# Designing a nanobody against an acyl carrier protein

The surface covered by this nanobody was a patch of helices and loops on an acyl carrier protein from Eubacteriales. It offered mixed chemistry: positively charged arginines, negatively charged aspartates, neutral amides and hydrophobic side chains. All structures and binding effects described here were inferred by computation, and none was observed in an experiment.

Target sequence: MALLQLTCNIYGIRMNTVDERLKTIILSTMRIGIDLEDIEEETDLINDLLFDSIQVLRLISRIEEEFAITIENEDSLVELVQNYGLLKGFIEKTVTGDSRC

Starting nanobody: EVQLVESGGGLVQAGGSLRLSCAASGFTISGFTMYWYRQAPGKEREWVAAINTGGNTNYADSVKGRFTISRDNSKNTVYLQMNSLKPEDTAVYYCNVYIYPNVYTFRDYWGQGTQVTVSS

Modelled complex:
Amino acid sequence: MALLQLTCNIYGIRMNTVDERLKTIILSTMRIGIDLEDIEEETDLINDLLFDSIQVLRLISRIEEEFAITIENEDSLVELVQNYGLLKGFIEKTVTGDSRC
Amino acid sequence: EVQLVESGGGLVQAGGSLRLSCAASGFTISGFTMYWYRQAPGKEREWVAAINTGGNTNYADSVKGRFTISRDNSKNTVYLQMNSLKPEDTAVYYCNVYIYPNVYTFRDYWGQGTQVTVSS
């Protein structure tokens, strides 16, 4: 049995994947009518999903709240929001490195 | 006062073309993403197209390749060029903008709509 403080799966409680949780946040923030399946690894949130600067800020706030992380380097964030797979990978790495539920 | 006024709707045969216009007043469209929506009788309003401040566009799958959104910031106007029209494109078409006074609030503005009717 893994140490309870090191995992998010305590007593059979299961959490959705980063992919699922991140897509939910993106869909709730965007204003165009696309489906979850249209968000692909190469999706550019700015140029494909047409996020403006305020929507990016709201997205960041929602991500920080949902995953309990702090995104400190705003310059790299523009690059991350232009590639869904990179954004997801950044979150996955950050959550794994700071594994507190 | 923010206003959006759509025009250019009408009756057209299937396979035909129409160009819709959305004249904006009370704000400058150059700073905002602009949207077209439509609502057919008995259906929910659905997104059709969007164009951001940099001119990047996206479209609903049902209109991709047939419709083109564009903007002319000097005329404060957004356009929807509709080609190869089908009876299922029959709807009231609405222009929309989403304006943020700050990161915590926003205001949706809608035009009154323009009717497009595509006969078979």
């Amino acid at each position: 049995m893994a140490l309870l403080q090191l995992t998010c799966n305590i007593y059979g409680i299961r959490m959705n994947t980063v992919d699922e949780r991140l897509k939910t946040i993106i869909l709730s923030t965007m204003r165009i009518g696309i489906d979850l399946e249209d968000i692909e690894e190469e999706t550019d949130l700015i140029n494909d999903l047409l996020f403006d600067s305020i929507q990016v800020l709201r997205l960041i706030s929602r991500i920080e709240e949902e995953f309990a992380i702090t995104i400190e380097n705003e310059d790299s964030l523009v690059e991350l929001v232009q590639n869904y797979g990179l954004l997801k990978g950044f979150i996955e790495k950050t959550v794994t490195g700071d594994s507190r539920c | 006062e923010v206003q959006l006024v759509e025009s250019g709707g009408g009756l057209v045969q299937a396979g035909g073309s129409l160009r819709l216009s959305c004249a904006a007043s009370g704000f400058t469209i150059s700073g905002f993403t602009m949207y077209w929506y439509r609502q057919a009788p008995g259906k929910e309003r659905e997104w059709v197209a969007a164009i951001n401040t940099g001119g990047n566009t996206n479209y609903a799958d049902s209109v991709k390749g047939r419709f083109t959104i564009s903007r002319d910031n000097s005329k404060n106007t957004v356009y929807l060029q509709m080609n190869s029209l089908k009876p299922e494109d029959t709807a009231v078409y609405y222009c929309n903008v989403y304006i943020y006074p700050n990161v915590y609030t926003f205001r949706d503005y809608w035009g009154q709509g323009t009717q497009v009717t595509v006969s078979s």

Residues were numbered sequentially along each chain, without an antibody numbering scheme. Each mutant was built from and compared with the parent, meaning the best design up to that point. The starting nanobody could not be placed on the target with confidence, so the contacts of its binding loops, CDR1, CDR2 and CDR3, were unknown.

## 1. Asn58 to Arg

The predicted verdict on Asn58 to Arg, in the binder's CDR2, was detrimental. A small neutral amide became a long, positive side chain. Neither version had a reliable placement on the target, so contacts could not explain the loss.

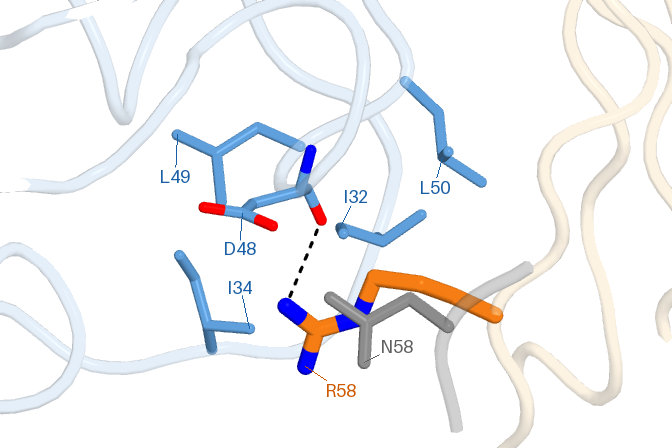
Asn58 to Arg, with the old side chain in gray, the new one in orange, and target Ile32, Ile34, Asp48, Leu49 and Leu50 in blue. These views use one predicted model apiece and draw its polar contacts as dashes; a bond that most other predictions lack is treated as absent in the text.

## 2. Asn96 to Val and Asp108 to Gly

With Asn96 to Val and Asp108 to Gly introduced in CDR3, predicted affinity fell. Valine replaced a polar group with a branched hydrocarbon, while glycine removed a charge and allowed more backbone freedom. The binding geometry stayed uncertain, and neither edit could be blamed alone.

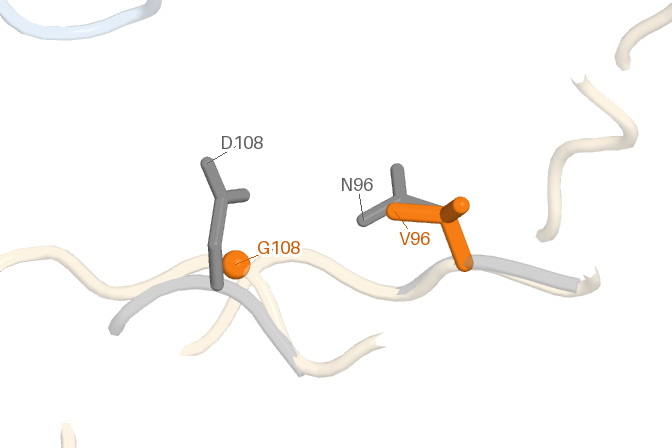
Asn96 to Val and Asp108 to Gly, with the parent laid onto the mutant's pose.

## 3. Asp108 to His

What Asp108 to His did to modelled binding, relative to the parent, was reduce it. This CDR3 edit exchanged a negative carboxylate for a mostly neutral ring, with no trustworthy contacts before or after.

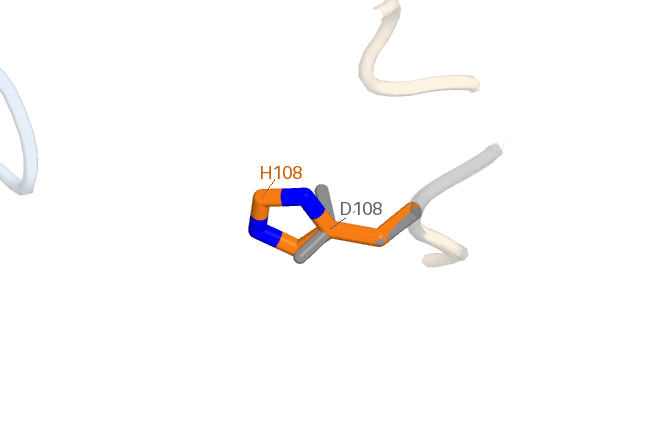
Asp108 to His, with the parent superimposed on the mutant's pose.

## 4. Tyr35 to Gln

Tyr35 to Gln, in CDR1, was expected to weaken binding. Glutamine kept the ability to hydrogen bond but gave up the broad aromatic face. The ring may have mattered, although the complex was too uncertain to identify a partner for it.

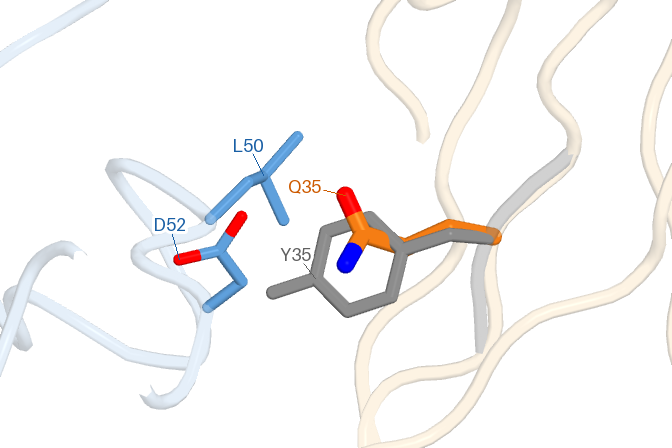
Tyr35 to Gln beside target Leu50 and Asp52, with the parent laid onto the mutant's pose.

## 5. Thr33 to Ala

For Thr33 to Ala, also in CDR1, the computed verdict was unfavorable. Alanine trimmed away a hydroxyl and a methyl group, leaving less surface for packing, but no dependable model showed what either had touched.

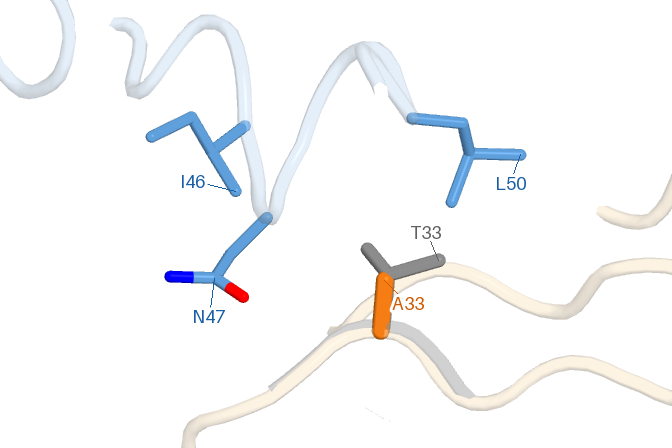
Thr33 to Ala near target Ile46, Asn47 and Leu50, with the parent laid onto the mutant's pose.

## 6. Asp108 to Trp

With Asp108 to Trp in CDR3, modelled affinity dropped, and the placement remained unresolved. Glycine, histidine and tryptophan had all appeared here in weaker mutants despite their different sizes. The lost negative charge was a possible common cause, though glycine had come with a second edit. The starting design remained the parent.

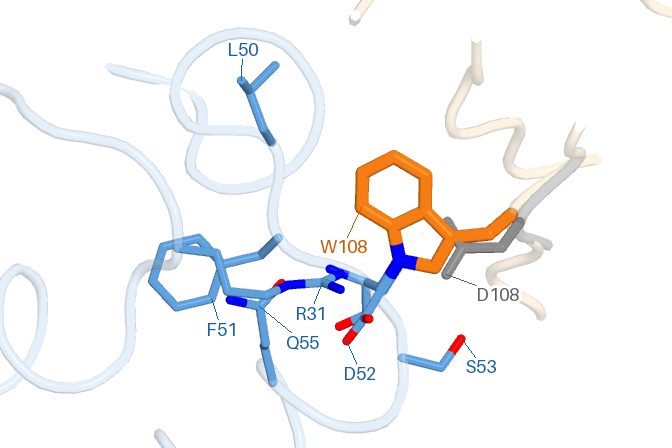
Asp108 to Trp near target Arg31, Leu50, Phe51 and Asp52, with the parent laid onto the mutant's pose.

## 7. Asn102 to Asp

The effect of Asn102 to Asp, in CDR3, was to improve predicted binding. The nanobody now took up a well-defined position, in which its Asp102 only grazed target Arg58. The edit added negative charge with little change in shape, so attraction to that arginine may have helped, but so faint a contact did not fully explain the gain. This mutant became the parent.

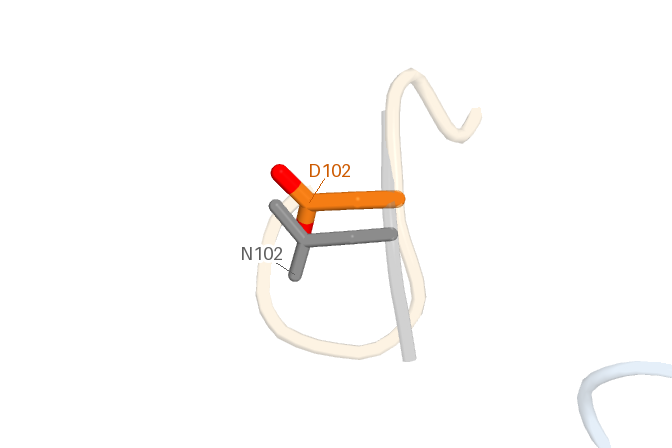
The binder's Asn102 to Asp edit in close-up.

## 8. Tyr35 to Arg

Tyr35 to Arg was expected to weaken binding greatly. In the parent, this CDR1 tyrosine lay against target Arg31, whereas the mutant had no reliable placement. An aromatic face suits the flat end of an arginine, and a second positive charge could repel it. Loss of the ring also fitted the earlier result with glutamine.

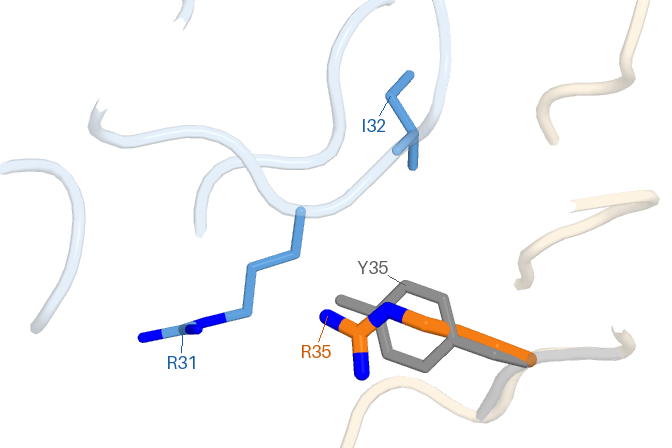
Tyr35 to Arg beside target Arg31 and Ile32, with the mutant laid onto the parent's pose.

## 9. Tyr100 to Leu

Tyr100 to Leu, in CDR3, was judged detrimental to predicted binding. The tyrosine had hydrogen bonded to target Arg31 and rested against target Arg31, Ile54 and Arg58. With leucine, the pose became uncertain. Hydrophobic bulk alone apparently could not replace a flat ring with a polar tip.

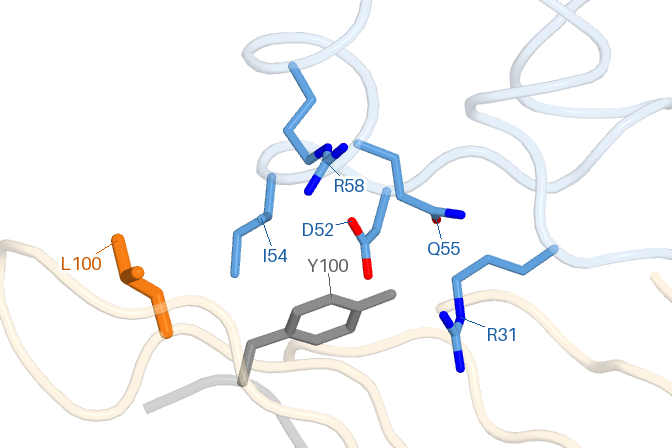
Tyr100 to Leu among target Arg31, Asp52, Ile54, Gln55 and Arg58.

## 10. Asn52 to Tyr

With Asn52 to Tyr introduced in CDR2, predicted affinity fell sharply. The binder's asparagine had fitted against target Leu50, and the mutant lost its defined position. Tyrosine can pair well with leucine, so the likelier problem was too little room for its ring.

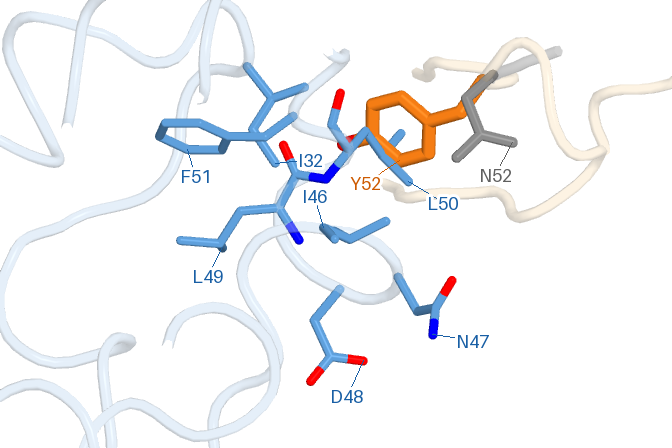
Asn52 to Tyr near target Ile46, Asn47, Asp48 and Leu50, with the mutant laid onto the parent's pose.

## 11. Thr105 to Asp

What Thr105 to Asp did to computed binding was essentially nothing. This CDR3 threonine had brushed target Arg58, and aspartate made no lasting contact. Elsewhere, binder Tyr37 gained a hydrogen bond to the backbone of target Arg31, while binder Tyr100 lost its hydrogen bond and packing with that arginine. These shifts may have cancelled out, and the edit was not kept.

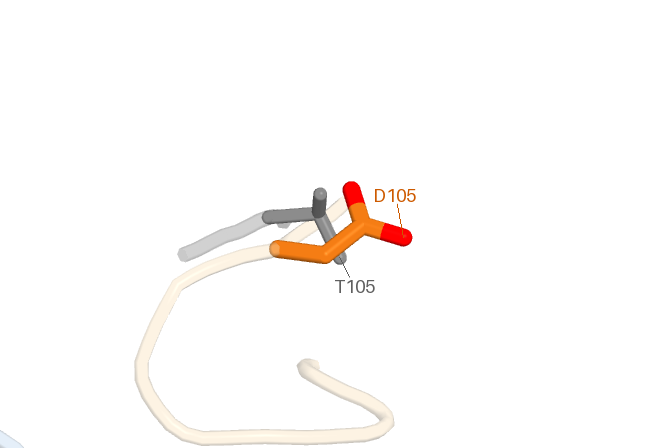
The binder's Thr105 to Asp edit in close-up.

## 12. Asn56 to Asp

Asn56 to Asp, in CDR2, was expected to weaken binding severely. The binder's asparagine had sat against target Asn47, and the mutant could no longer be placed with confidence. Because shape hardly changed, the new charge or the lost hydrogen bond donor was probably responsible. Target Asp48, next in the chain, may have made an acid unwelcome.

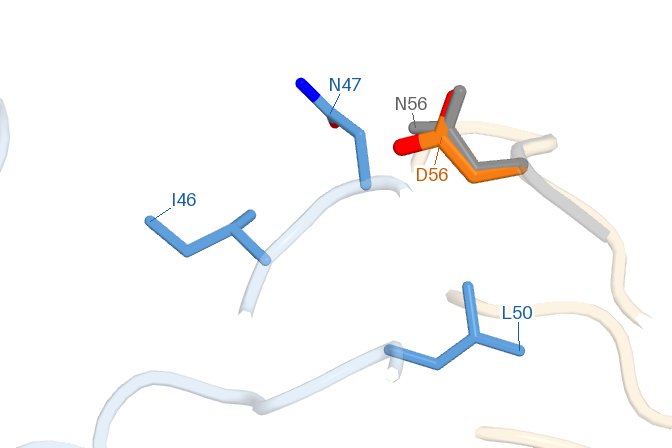
Asn56 to Asp near target Ile46, Asn47 and Leu50, with the mutant laid onto the parent's pose.

## 13. Tyr100 to Arg

The predicted verdict on Tyr100 to Arg was detrimental. The CDR3 tyrosine's contacts with target Arg31, Ile54 and Arg58 gave way to an uncertain pose. A positive charge near two arginines was plausibly unfavorable, but neutral leucine had also lost ground, pointing to the missing phenol ring as the shared cause.

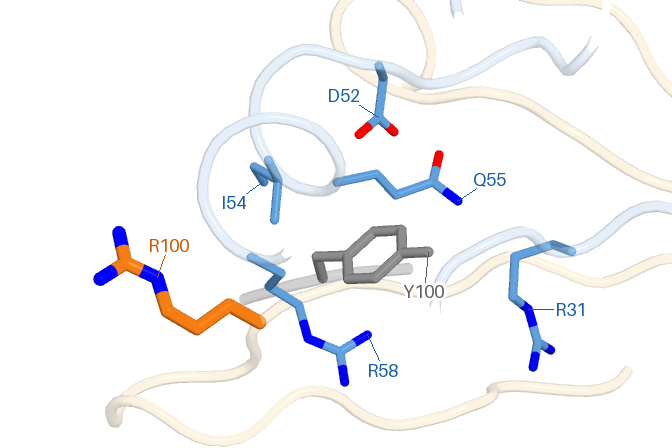
Tyr100 to Arg among target Arg31, Asp52, Ile54, Gln55 and Arg58.

## 14. Asn56 to Asp and Tyr98 to Leu

With Asn56 to Asp in CDR2 and Tyr98 to Leu in CDR3, modelled affinity fell steeply. The original residues had leaned on target Asn47 and Arg31, respectively, and no credible pose survived. Asp56 had caused a large loss by itself, so this mutant revealed little about Leu98.

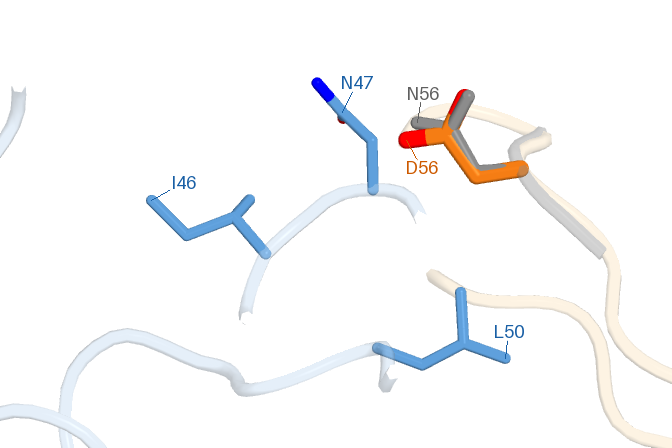
Asn56 to Asp near target Ile46, Asn47 and Leu50, with the double mutant laid onto the parent's pose.

## 15. Phe106 to Glu

What Phe106 to Glu did to predicted binding was improve it greatly. The CDR3 phenylalanine had only skimmed target Arg31, whereas glutamate formed salt bridges with both Arg31 and Arg58 of the target. Matching their positive charge was the likely source of the gain.

Hydrogen bonds also appeared from binder Tyr37 to the backbone of target Arg31, and from binder Tyr100 to target Asp52. This mutant, carrying Asp102 and Glu106, became the parent.

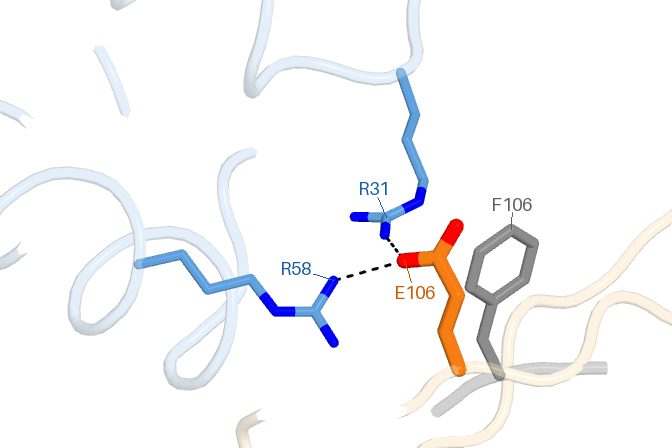
Phe106 to Glu with target Arg31 and Arg58.

## 16. Thr33 to Ile and Asn56 to Tyr

Thr33 to Ile in CDR1 and Asn56 to Tyr in CDR2 were together expected to improve binding. Threonine had scarcely reached target Leu50, while the larger, hydrophobic isoleucine packed against target Leu50 and Asp52. Tyrosine preserved the contact with target Asn47, offering it a broad, neutral face.

Binder Asn52 gained a hydrogen bond to target Asn47, and the backbone of binder Val103 lost one to target Arg58. Better packing plausibly outweighed that loss, although neither edit could be credited separately. Both were carried forward.

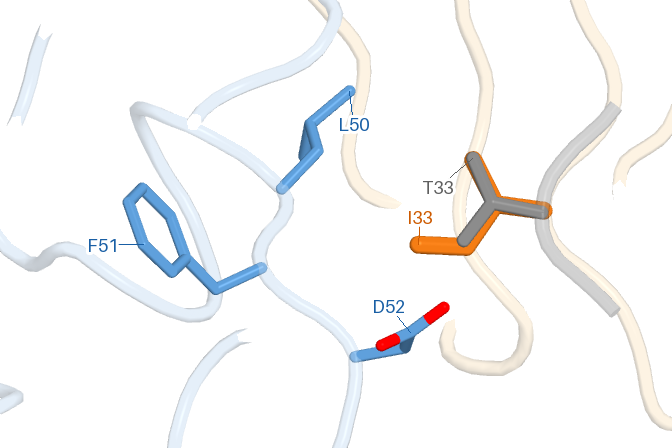
Thr33 to Ile with target Leu50, Phe51 and Asp52.

## 17. Ile99 to Glu and Tyr100 to Trp

For Ile99 to Glu with Tyr100 to Trp, both in CDR3, the computed verdict was unfavorable. Binder position 99 had no persistent target contact in either form. Tryptophan kept the hydrogen bond to target Asp52 and the packing against Ile54, but lost the bond to target Arg31 and traded packing on Asp52 for Gln55 and Arg58. The missing tyrosine hydroxyl may have mattered, though Glu99 could also have disturbed the loop. Neither edit was kept.

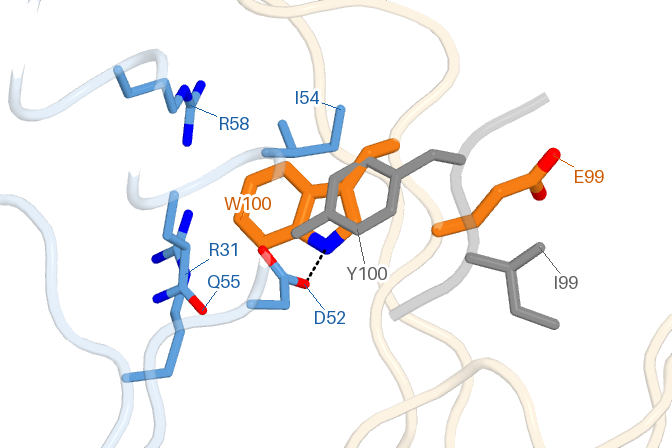
Ile99 to Glu and Tyr100 to Trp with target Arg31, Asp52, Ile54, Gln55 and Arg58.

## 18. Tyr56 to Lys

With Tyr56 to Lys introduced in CDR2, predicted affinity dropped sharply. Lysine still lay against target Asn47, but the hydrogen bond from binder Asn52 to that residue disappeared. Both charges had now fared badly at binder position 56, suggesting that a neutral side chain best supported this part of the interface.

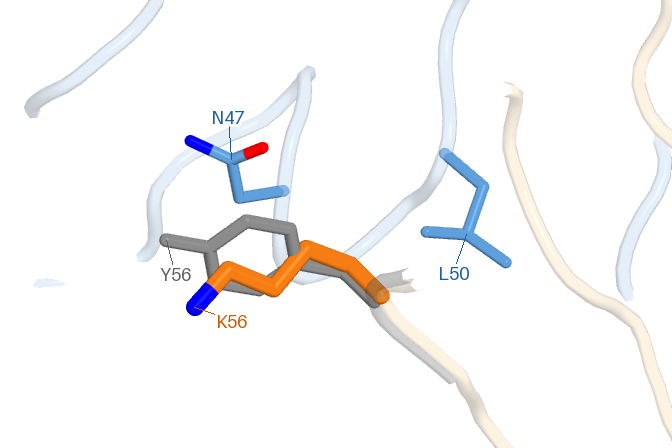
Tyr56 to Lys with target Asn47 and Leu50.

## 19. Arg107 to Glu

Relative to the parent, Arg107 to Glu did essentially nothing to modelled binding. Neither side chain at this CDR3 position engaged the target consistently. Even next to binder Glu106, an added acid seemed to bring no benefit without a partner, and the parent was retained.

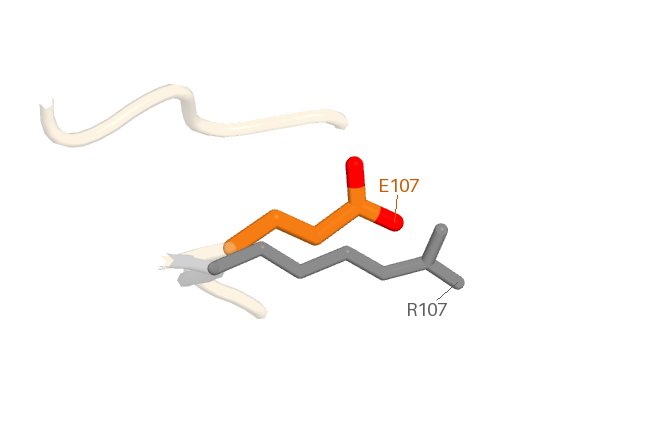
The binder's Arg107 to Glu edit in close-up.

## The final design and the target's preferences

The best design was mutant 16, which combined Thr33 to Ile, Asn56 to Tyr, Asn102 to Asp and Phe106 to Glu. It had a confidently modelled interface and was predicted to bind far better than the start.

Final sequence: EVQLVESGGGLVQAGGSLRLSCAASGFTISGFIMYWYRQAPGKEREWVAAINTGGYTNYADSVKGRFTISRDNSKNTVYLQMNSLKPEDTAVYYCNVYIYPDVYTERDYWGQGTQVTVSS

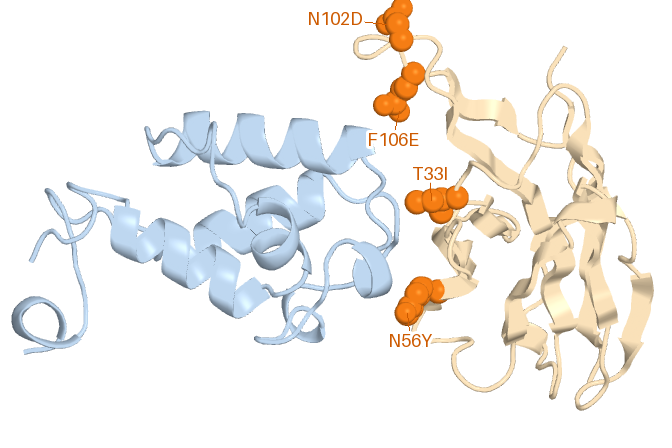
The whole final complex, with the target in pale blue, the binder in pale orange and the side chains that differ from the start as orange spheres.

Around target Arg31 and Arg58, the predictions favored well-placed acids and aromatic rings. Binder Glu106 bridged both arginines, and aspartate was preferred to asparagine at position 102. Binder Tyr35 and Tyr98 lay against target Arg31, while binder Tyr100 hydrogen bonded to target Arg31 and Asp52 and packed against Asp52 and Ile54.

Around target Asn47 and Leu50, they favored neutral side chains: hydrophobic Ile33 and aromatic Tyr56 as a pair, and a compact Asn52. That binder asparagine touched target Leu50 and hydrogen bonded to target Asn47 and the Ile46 backbone. Binder Asn58 met target Ile32 and bonded to the backbone of target Asp48.

The binder's framework also took part, though it was never edited. Its Tyr37 bonded to the backbone of target Arg31, and its Trp47 covered target Ile32, Gly33 and Ile34. Its Asp61 sat near target Asp38, a possible source of repulsion.

The predictions argued against replacing the binder's tyrosines at 35 and 100, or placing a bulky ring at 52, a charge at 56, alanine at 33 or arginine at 58. They also favored keeping Asp108, for reasons the contacts did not reveal. Acids at 105 and 107 added essentially nothing, and negative charge was favored most where it could reach both target arginines.